# Redesigning an antibody Fv against a helical bacterial protein

The binder covers a mostly helical surface on a structural protein from Desulfonatronum sp. SC1, where greasy patches lie beside acidic and polar side chains. The sequence used may be a single domain of that protein.

Target sequence: MHQNNTDGIFEQFSTFEYGLRAMIKQVKTDIDKGHNSIAKLISKYAPSKENTTENYIKYVAAQTGIDRNAGLVSTKTALRNLIKAMVRFENGQNYPVSDKQFEEAYKLL

Starting binder, an antibody Fv with a heavy and a light chain: VH: EVQLQQSGPELVKPGASVKMSCKASGYTSRFDFMHWNKQSHGKSLEWIGYIFGMDEAAGYNHKFKGKATLTVDKSSSTAYMDVRTLTSEDSAVYYCGRRLLFVVEYWGQGTTLTVSS VL: DVLMTQTPLSLPVSLGDQASISCRSSQTLVDIDGDYFLEWYLQKPGQSPKLLIYKASSRASGVPDRFSGSGSGTDFTLKISRVEAEDLGVYYCFQAFYLPLTFGGGTKLEIK

Residues are numbered sequentially along each chain. On the target, Phe16, Leu20, Met23 and Val87 offer a greasy patch, Glu11, Glu17 and Glu90 bring negative charge, and Tyr45 and Tyr95 add aromatic surface. In the starting model, the third heavy-chain loop covers much of the greasy patch, the first heavy loop reaches Tyr45 and Glu90, and the light chain lies near Thr15, Tyr95 and Lys100.

The structures are computed, and so is every verdict on binding, which rests on how a structure prediction model rated the interface. Nothing here is measured, and whether any design really binds is unknown. Each candidate is compared with the incumbent, the best design so far.

## Candidate 1: heavy V103S

Problem: In the third heavy loop, is heavy V103S likely to strengthen binding?

Solution: No, probably neutral; the incumbent stays. Heavy Val103 packs on target Tyr95, and Ser103 still does. The modelled pose shifts, with heavy Phe102 gaining contacts to target Val87, Tyr95 and Val97 while heavy Tyr27 and Phe31 lose some. These gains and losses may roughly cancel.

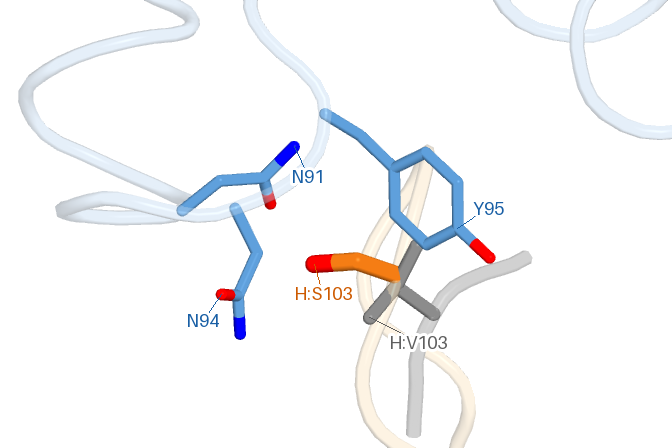
Heavy V103S with target Asn91, Asn94 and Tyr95; the old side chain is gray, the new one orange and the target's residues blue. These views use one predicted model apiece and draw its polar contacts as dashes; the text counts only contacts that most of the models share.

## Candidate 2: heavy F102Q

Problem: One residue earlier in the same loop, is the heavy F102Q variant an improvement over the incumbent for binding the target?

Solution: No, it's predicted to be a step backward, so the incumbent stays. Heavy Phe102 packs on target Thr15 and Phe16, whereas the model finds no reliable placement for Gln102. A plausible reason is that polar glutamine is a poor substitute for an aromatic ring beside Phe16.

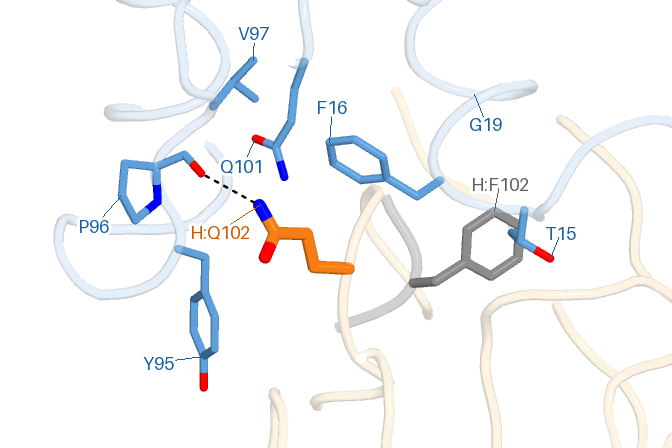
Heavy F102Q with target Thr15, Phe16, Gly19, Tyr95, Pro96, Val97 and Gln101.

## Candidate 3: heavy S29K + F31E + F33I

Problem: True or false: in the first heavy loop, S29K + F31E + F33I would cost the binder some of its binding to the target.

Solution: True, binding is predicted to be lost, and the incumbent stays. Heavy Ser29 hydrogen-bonds to target Glu90, Phe31 packs on Met23, Gln26, Tyr45 and Met86, and Phe33 packs on Tyr18 and Gly19. None of the three replacements is placed reliably. Putting a charged glutamate among greasy neighbours may hurt, but the trio cannot be separated.

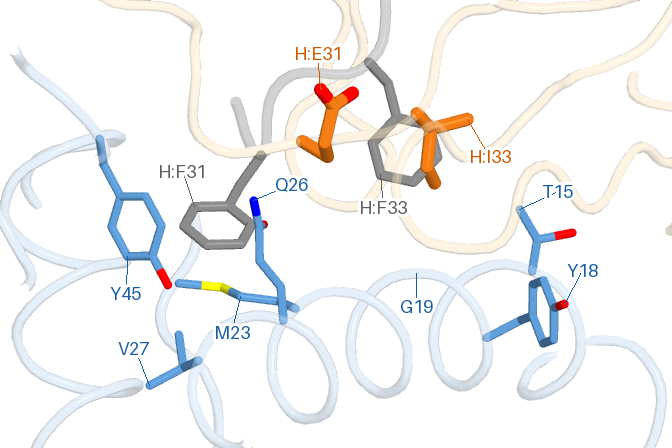
Heavy F31E and F33I with target Thr15, Tyr18, Gly19, Met23, Gln26, Val27 and Tyr45.

## Candidate 4: heavy T28V + light F37Y + light Y98K

Problem: Evaluate how heavy T28V + light F37Y + light Y98K, spread over three loops, affects this binder compared with the incumbent.

Solution: It probably outperforms the incumbent and replaces it. Heavy residue 28 only grazes target Tyr45 before and after. Light residue 37 moves its packing from Phe16 to Tyr95. Light Tyr98 has no steady contact, while Lys98 hydrogen-bonds to the backbone of Glu11. A positive charge probably suits this acidic neighbourhood, though the mutations' shares are unknown.

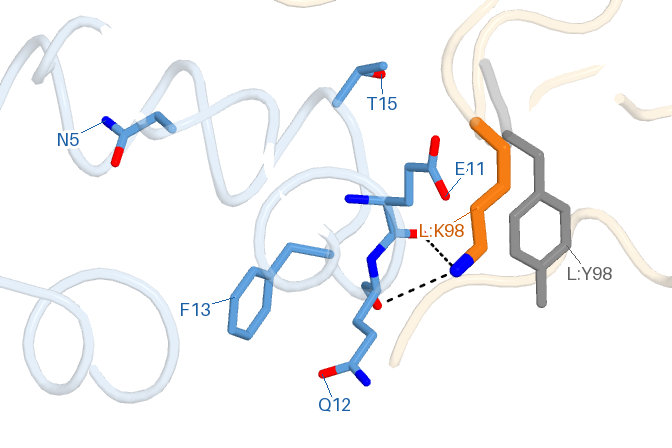
Light Y98K with target Asn5, Glu11, Gln12, Phe13 and Thr15.

## Candidate 5: heavy F31L

Problem: I'm sorry to bother you, but could you say whether heavy F31L, in the first loop, is a favourable change for binding the target?

Solution: Yes, it is predicted to be favourable, and it becomes the incumbent. Heavy Phe31 touches target Met23, Gln26, Val27, Tyr45 and Met86; Leu31 keeps Met23, Gln26 and Tyr45. Nearby, heavy Arg30 gains a backbone-to-backbone hydrogen bond with Tyr45. The smaller leucine may stay greasy enough while giving its neighbours room.

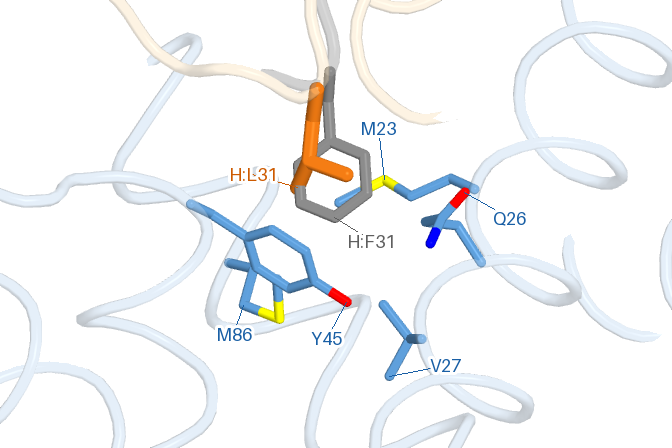
Heavy F31L with target Met23, Gln26, Val27, Tyr45 and Met86.

## Candidate 6: heavy R30L + L101F

Problem: Is heavy R30L + L101F, which pairs a first-loop change with a third-loop one, likely to strengthen binding?

Solution: No, it probably weakens it, and the incumbent stays. Heavy Leu30 keeps the backbone bond to target Tyr45 but drops Arg30's packing on Tyr45 and Pro47. Phe101 holds the same partners as Leu101: Phe16, Gly19, Leu20 and Val87. Heavy Phe102 and light Tyr37 also lose contacts, perhaps because the bulkier Phe101 crowds the loop. Neither mutation can be blamed alone.

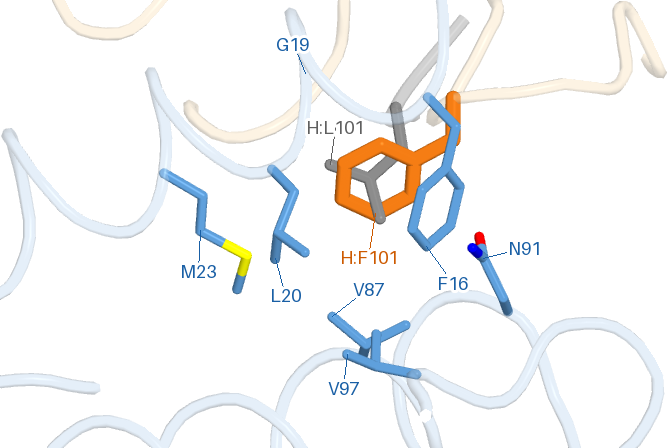
Heavy L101F with target Phe16, Gly19, Leu20, Met23, Val87, Asn91 and Val97.

## Candidate 7: light A96H

Problem: In the third light loop, is the light A96H variant an improvement over the incumbent for binding the target?

Solution: Yes, a predicted improvement, and the new incumbent. Light Ala96 offers only a backbone hydrogen bond to target Thr15. His96 keeps it, and also packs on and hydrogen-bonds to Tyr95. Histidine's ring, both aromatic and polar, probably suits tyrosine well.

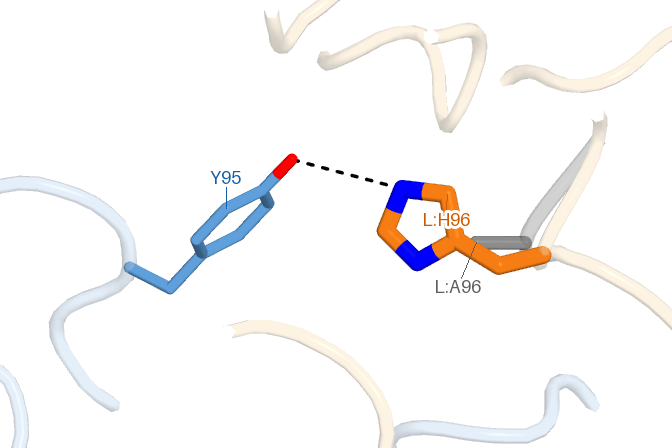
Light A96H with target Tyr95.

## Candidate 8: heavy D32Q + L101F

Problem: True or false: heavy D32Q + L101F, in the first and third loops, would cost the binder some of its binding to the target.

Solution: False; it is predicted to gain binding and becomes the incumbent. Heavy Asp32 sits close to target Glu90, like charge facing like, whereas Gln32 hydrogen-bonds to it. Phe101 keeps Leu101's partners and adds Met23. Removing the charge clash is a likely help, but the two mutations arrive together.

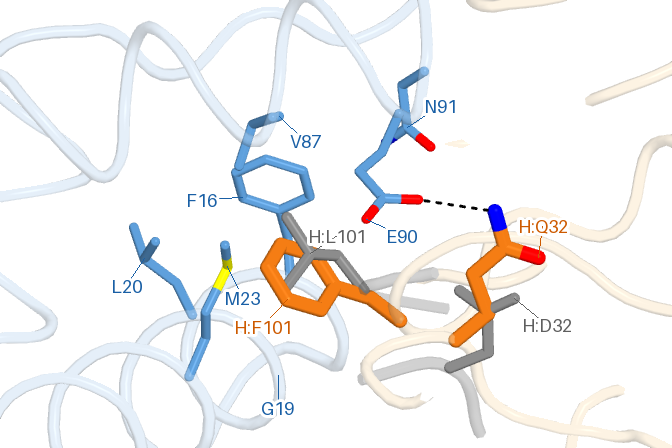
Heavy L101F and D32Q with target Phe16, Gly19, Leu20, Met23, Val87, Glu90 and Asn91.

## Candidate 9: heavy Y27K + heavy R30F + light D33L

Problem: Evaluate how heavy Y27K + heavy R30F + light D33L, all in first loops, affects this binder compared with the incumbent.

Solution: It probably underperforms the incumbent by a wide margin, so the incumbent stays. Heavy Lys27 keeps Tyr27's packing on target Thr52 and Phe89 and bonds to the Phe89 backbone. Heavy Phe30 loses Arg30's bond to the Lys44 backbone. Light Leu33 loses Asp33's bond to Ser98, and light Asp31 and Tyr37 lose theirs to Gln101. Greasy leucine may suit this polar edge poorly, but the blame cannot be divided.

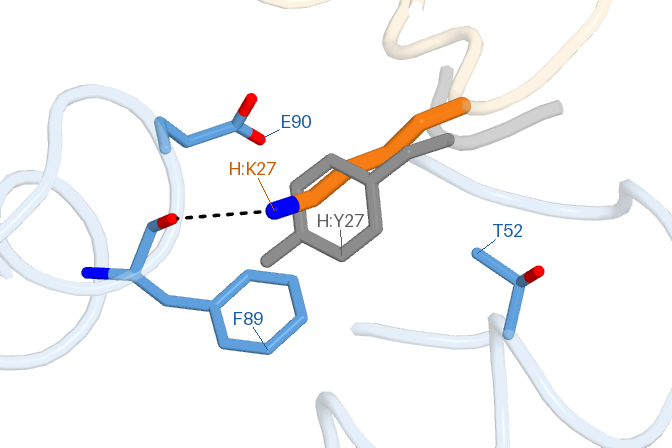
Heavy Y27K with target Thr52, Phe89 and Glu90.

## Candidate 10: heavy R30L + light I32S + light F97H

Problem: I'm sorry to bother you, but could you say whether heavy R30L + light I32S + light F97H is a favourable change for binding the target?

Solution: Yes, it is predicted to be favourable, and it becomes the incumbent. Heavy Leu30 keeps its packing and backbone bond at target Tyr45 but gives up Arg30's bond to Lys44. Light Ser32 trades Ile32's packing on Glu104 for a hydrogen bond to Glu17, and still touches Lys100. Light His97 keeps Phe97's contacts with Ser14 and Thr15. A small polar residue probably fits beside Glu17, though no mutation is isolated.

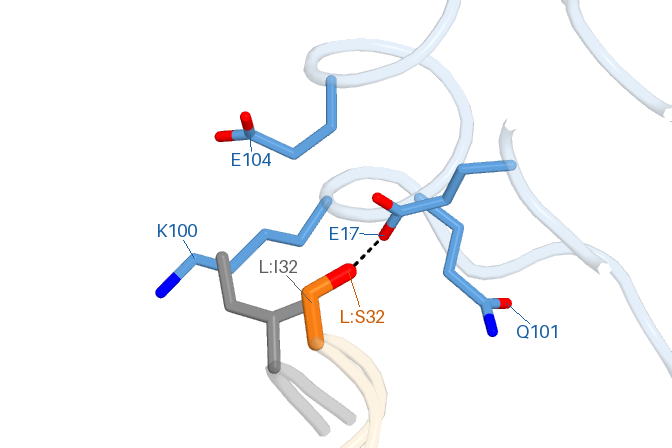
Light I32S with target Glu17, Lys100, Gln101 and Glu104.

## Candidate 11: heavy A57K

Problem: In the second heavy loop, is heavy A57K likely to strengthen binding?

Solution: No, probably neutral; the incumbent stays. Neither heavy Ala57 nor Lys57 makes a steady contact with the target, which fits a change of little consequence.

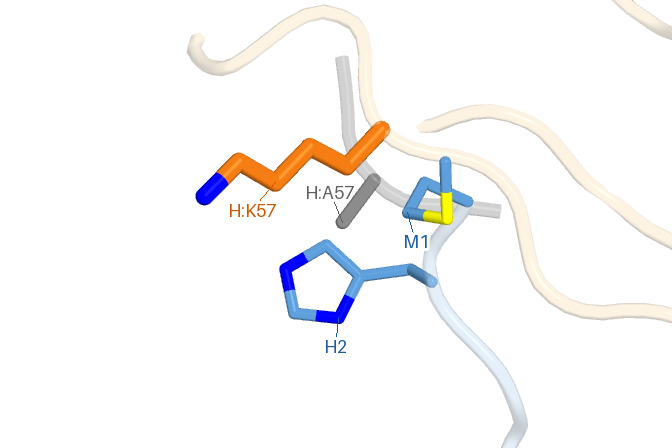
Heavy A57K with target Met1 and His2.

## Candidate 12: heavy G53P + M54A + A57K + R99G

Problem: Is the heavy G53P + M54A + A57K + R99G variant, with three changes in the second loop and one in the third, an improvement over the incumbent for binding the target?

Solution: Yes, a predicted improvement, and the new incumbent. The contacts do not readily explain it. Heavy Ala54 keeps Met54's packing on target Gln26 but loses Tyr45, Gly99 gives up Arg99's bonds and packing at Asn91, and Lys57 now sits near like-charged Lys25. Pro53, like Gly53, touches nothing steadily. Heavy Leu31, Phe33 and Phe52 gain contacts with Met23, Gly19 and Ala22, so trimming two long side chains may let neighbours settle.

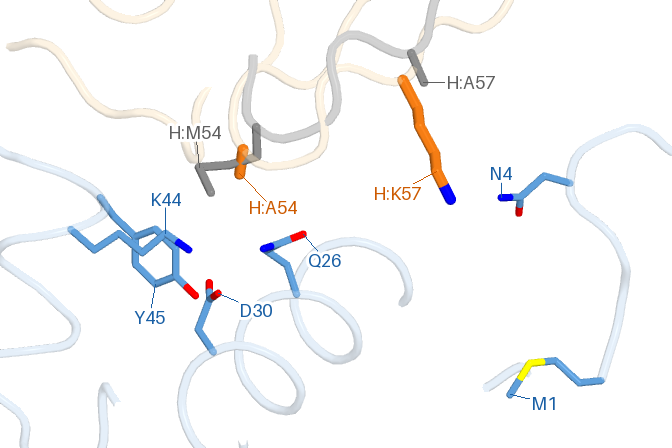
Heavy M54A and A57K with target Met1, Asn4, Gln26, Asp30, Lys44 and Tyr45.

## Candidate 13: heavy V103S

Problem: True or false: heavy V103S, now tried on the updated incumbent, would cost the binder some of its binding to the target.

Solution: False; binding is predicted to be retained, without a gain, so the incumbent stays. Heavy Val103 packs on target Phe16 and Tyr95, and Ser103 keeps only Tyr95. The lost Phe16 contact is perhaps minor because other residues cover that ring.

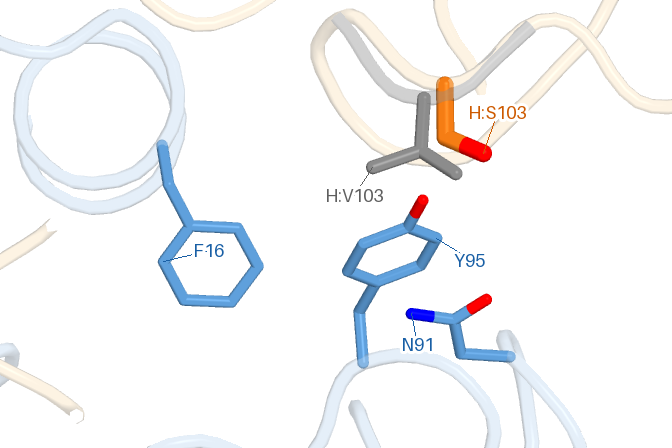
Heavy V103S with target Phe16, Asn91 and Tyr95.

## Candidate 14: light L99F

Problem: Evaluate how light L99F, in the third light loop, affects this binder compared with the incumbent.

Solution: It probably matches the incumbent, which stays. Light Leu99 packs on target Phe10 and Thr15; Phe99 keeps Thr15 and swaps Phe10 for Tyr18. One greasy side chain replaces another, and one aromatic partner replaces another, which may explain the balance.

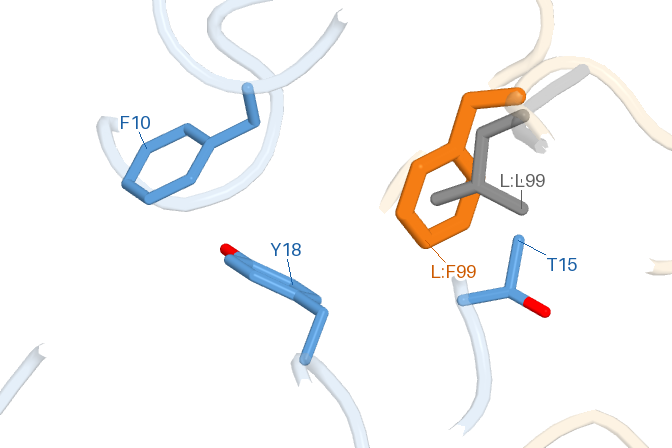
Light L99F with target Phe10, Thr15 and Tyr18.

## Candidate 15: light S32Y

Problem: I'm sorry to bother you, but could you say whether light S32Y, in the first light loop, is a favourable change for binding the target?

Solution: Neutral by prediction, neither favourable nor harmful, and the incumbent stays. Light Tyr32 keeps Ser32's hydrogen bond to target Glu17 and its packing on Lys100, and adds packing on Glu17, Gln101 and Glu104. Light Asp31, however, loses its bond to Ser14, which may offset the larger surface.

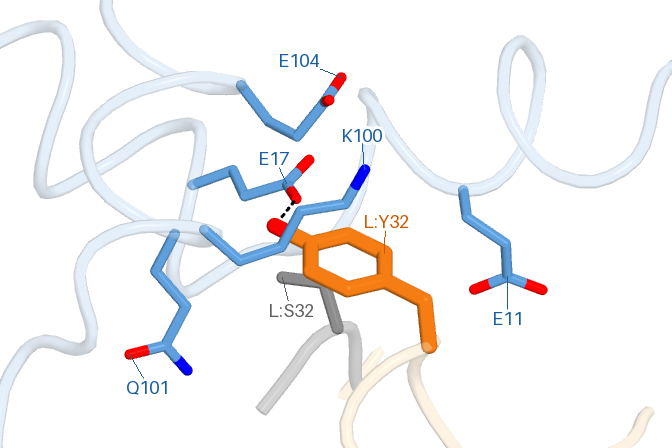
Light S32Y with target Glu11, Glu17, Lys100, Gln101 and Glu104.

## Candidate 16: heavy Y27G

Problem: At the start of the first heavy loop, is heavy Y27G likely to strengthen binding?

Solution: No, probably neutral; the incumbent stays. Heavy Tyr27 packs on target Thr52, Tyr56, Phe89 and Glu90 and hydrogen-bonds to Glu90. Gly27 has no side chain to do this and offers only a backbone bond to Glu50. The contacts alone would suggest a loss, so this tolerance remains unexplained.

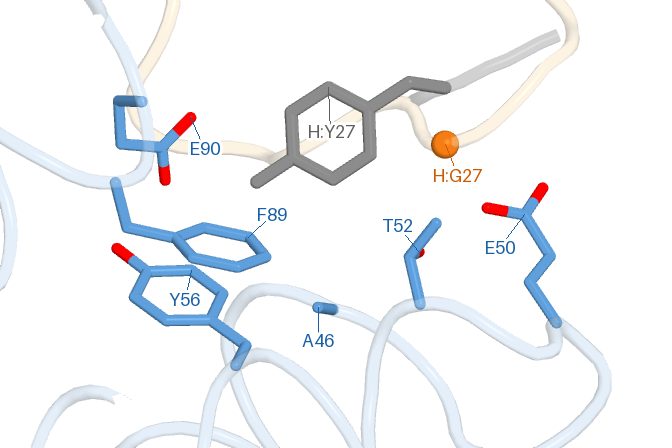
Heavy Y27G with target Ala46, Glu50, Thr52, Tyr56, Phe89 and Glu90.

## The final design

The overall best is candidate 12, which carries every mutation adopted along the way. It is predicted to be far better than the starting binder.

Final binder: VH: EVQLQQSGPELVKPGASVKMSCKASGYVSLLQFMHWNKQSHGKSLEWIGYIFPADEKAGYNHKFKGKATLTVDKSSSTAYMDVRTLTSEDSAVYYCGRGLFFVVEYWGQGTTLTVSS VL: DVLMTQTPLSLPVSLGDQASISCRSSQTLVDSDGDYYLEWYLQKPGQSPKLLIYKASSRASGVPDRFSGSGSGTDFTLKISRVEAEDLGVYYCFQHHKLPLTFGGGTKLEIK

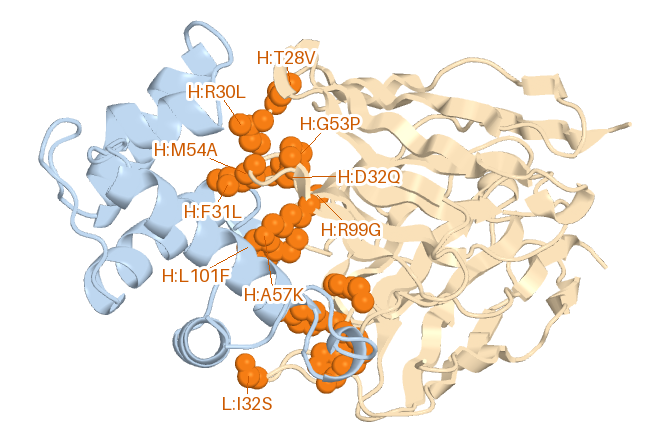
The whole final complex, with the target pale blue, the binder pale orange and the side chains that differ from the start shown as orange spheres.

## What this target wants from a binder

The predictions favor a greasy heavy-chain centre. Heavy 102 wants an aromatic ring rather than glutamine, and heavy 31 does better with leucine than with phenylalanine. Heavy 101 suits a large greasy side chain against Phe16, Leu20 and Met23; phenylalanine there appears in one losing pair and one winning pair, so its edge over leucine is unsettled.

Around that centre, polarity and charge matter. Light 96 favors histidine against Tyr95. Near Glu90, a neutral hydrogen-bonding side chain at heavy 32 looks better than an acid, and lysine at light 98 seems to suit the ground near Glu11, though both came with other mutations. Light 32 accepts serine or tyrosine beside Glu17.

Some positions look forgiving: heavy 103 takes valine or serine, light 99 leucine or phenylalanine, and heavy 27 tyrosine or even glycine. What to avoid is a polar side chain at heavy 102 and, more tentatively, an acid at heavy 31 or 32 and a greasy replacement for the aspartate at light 33.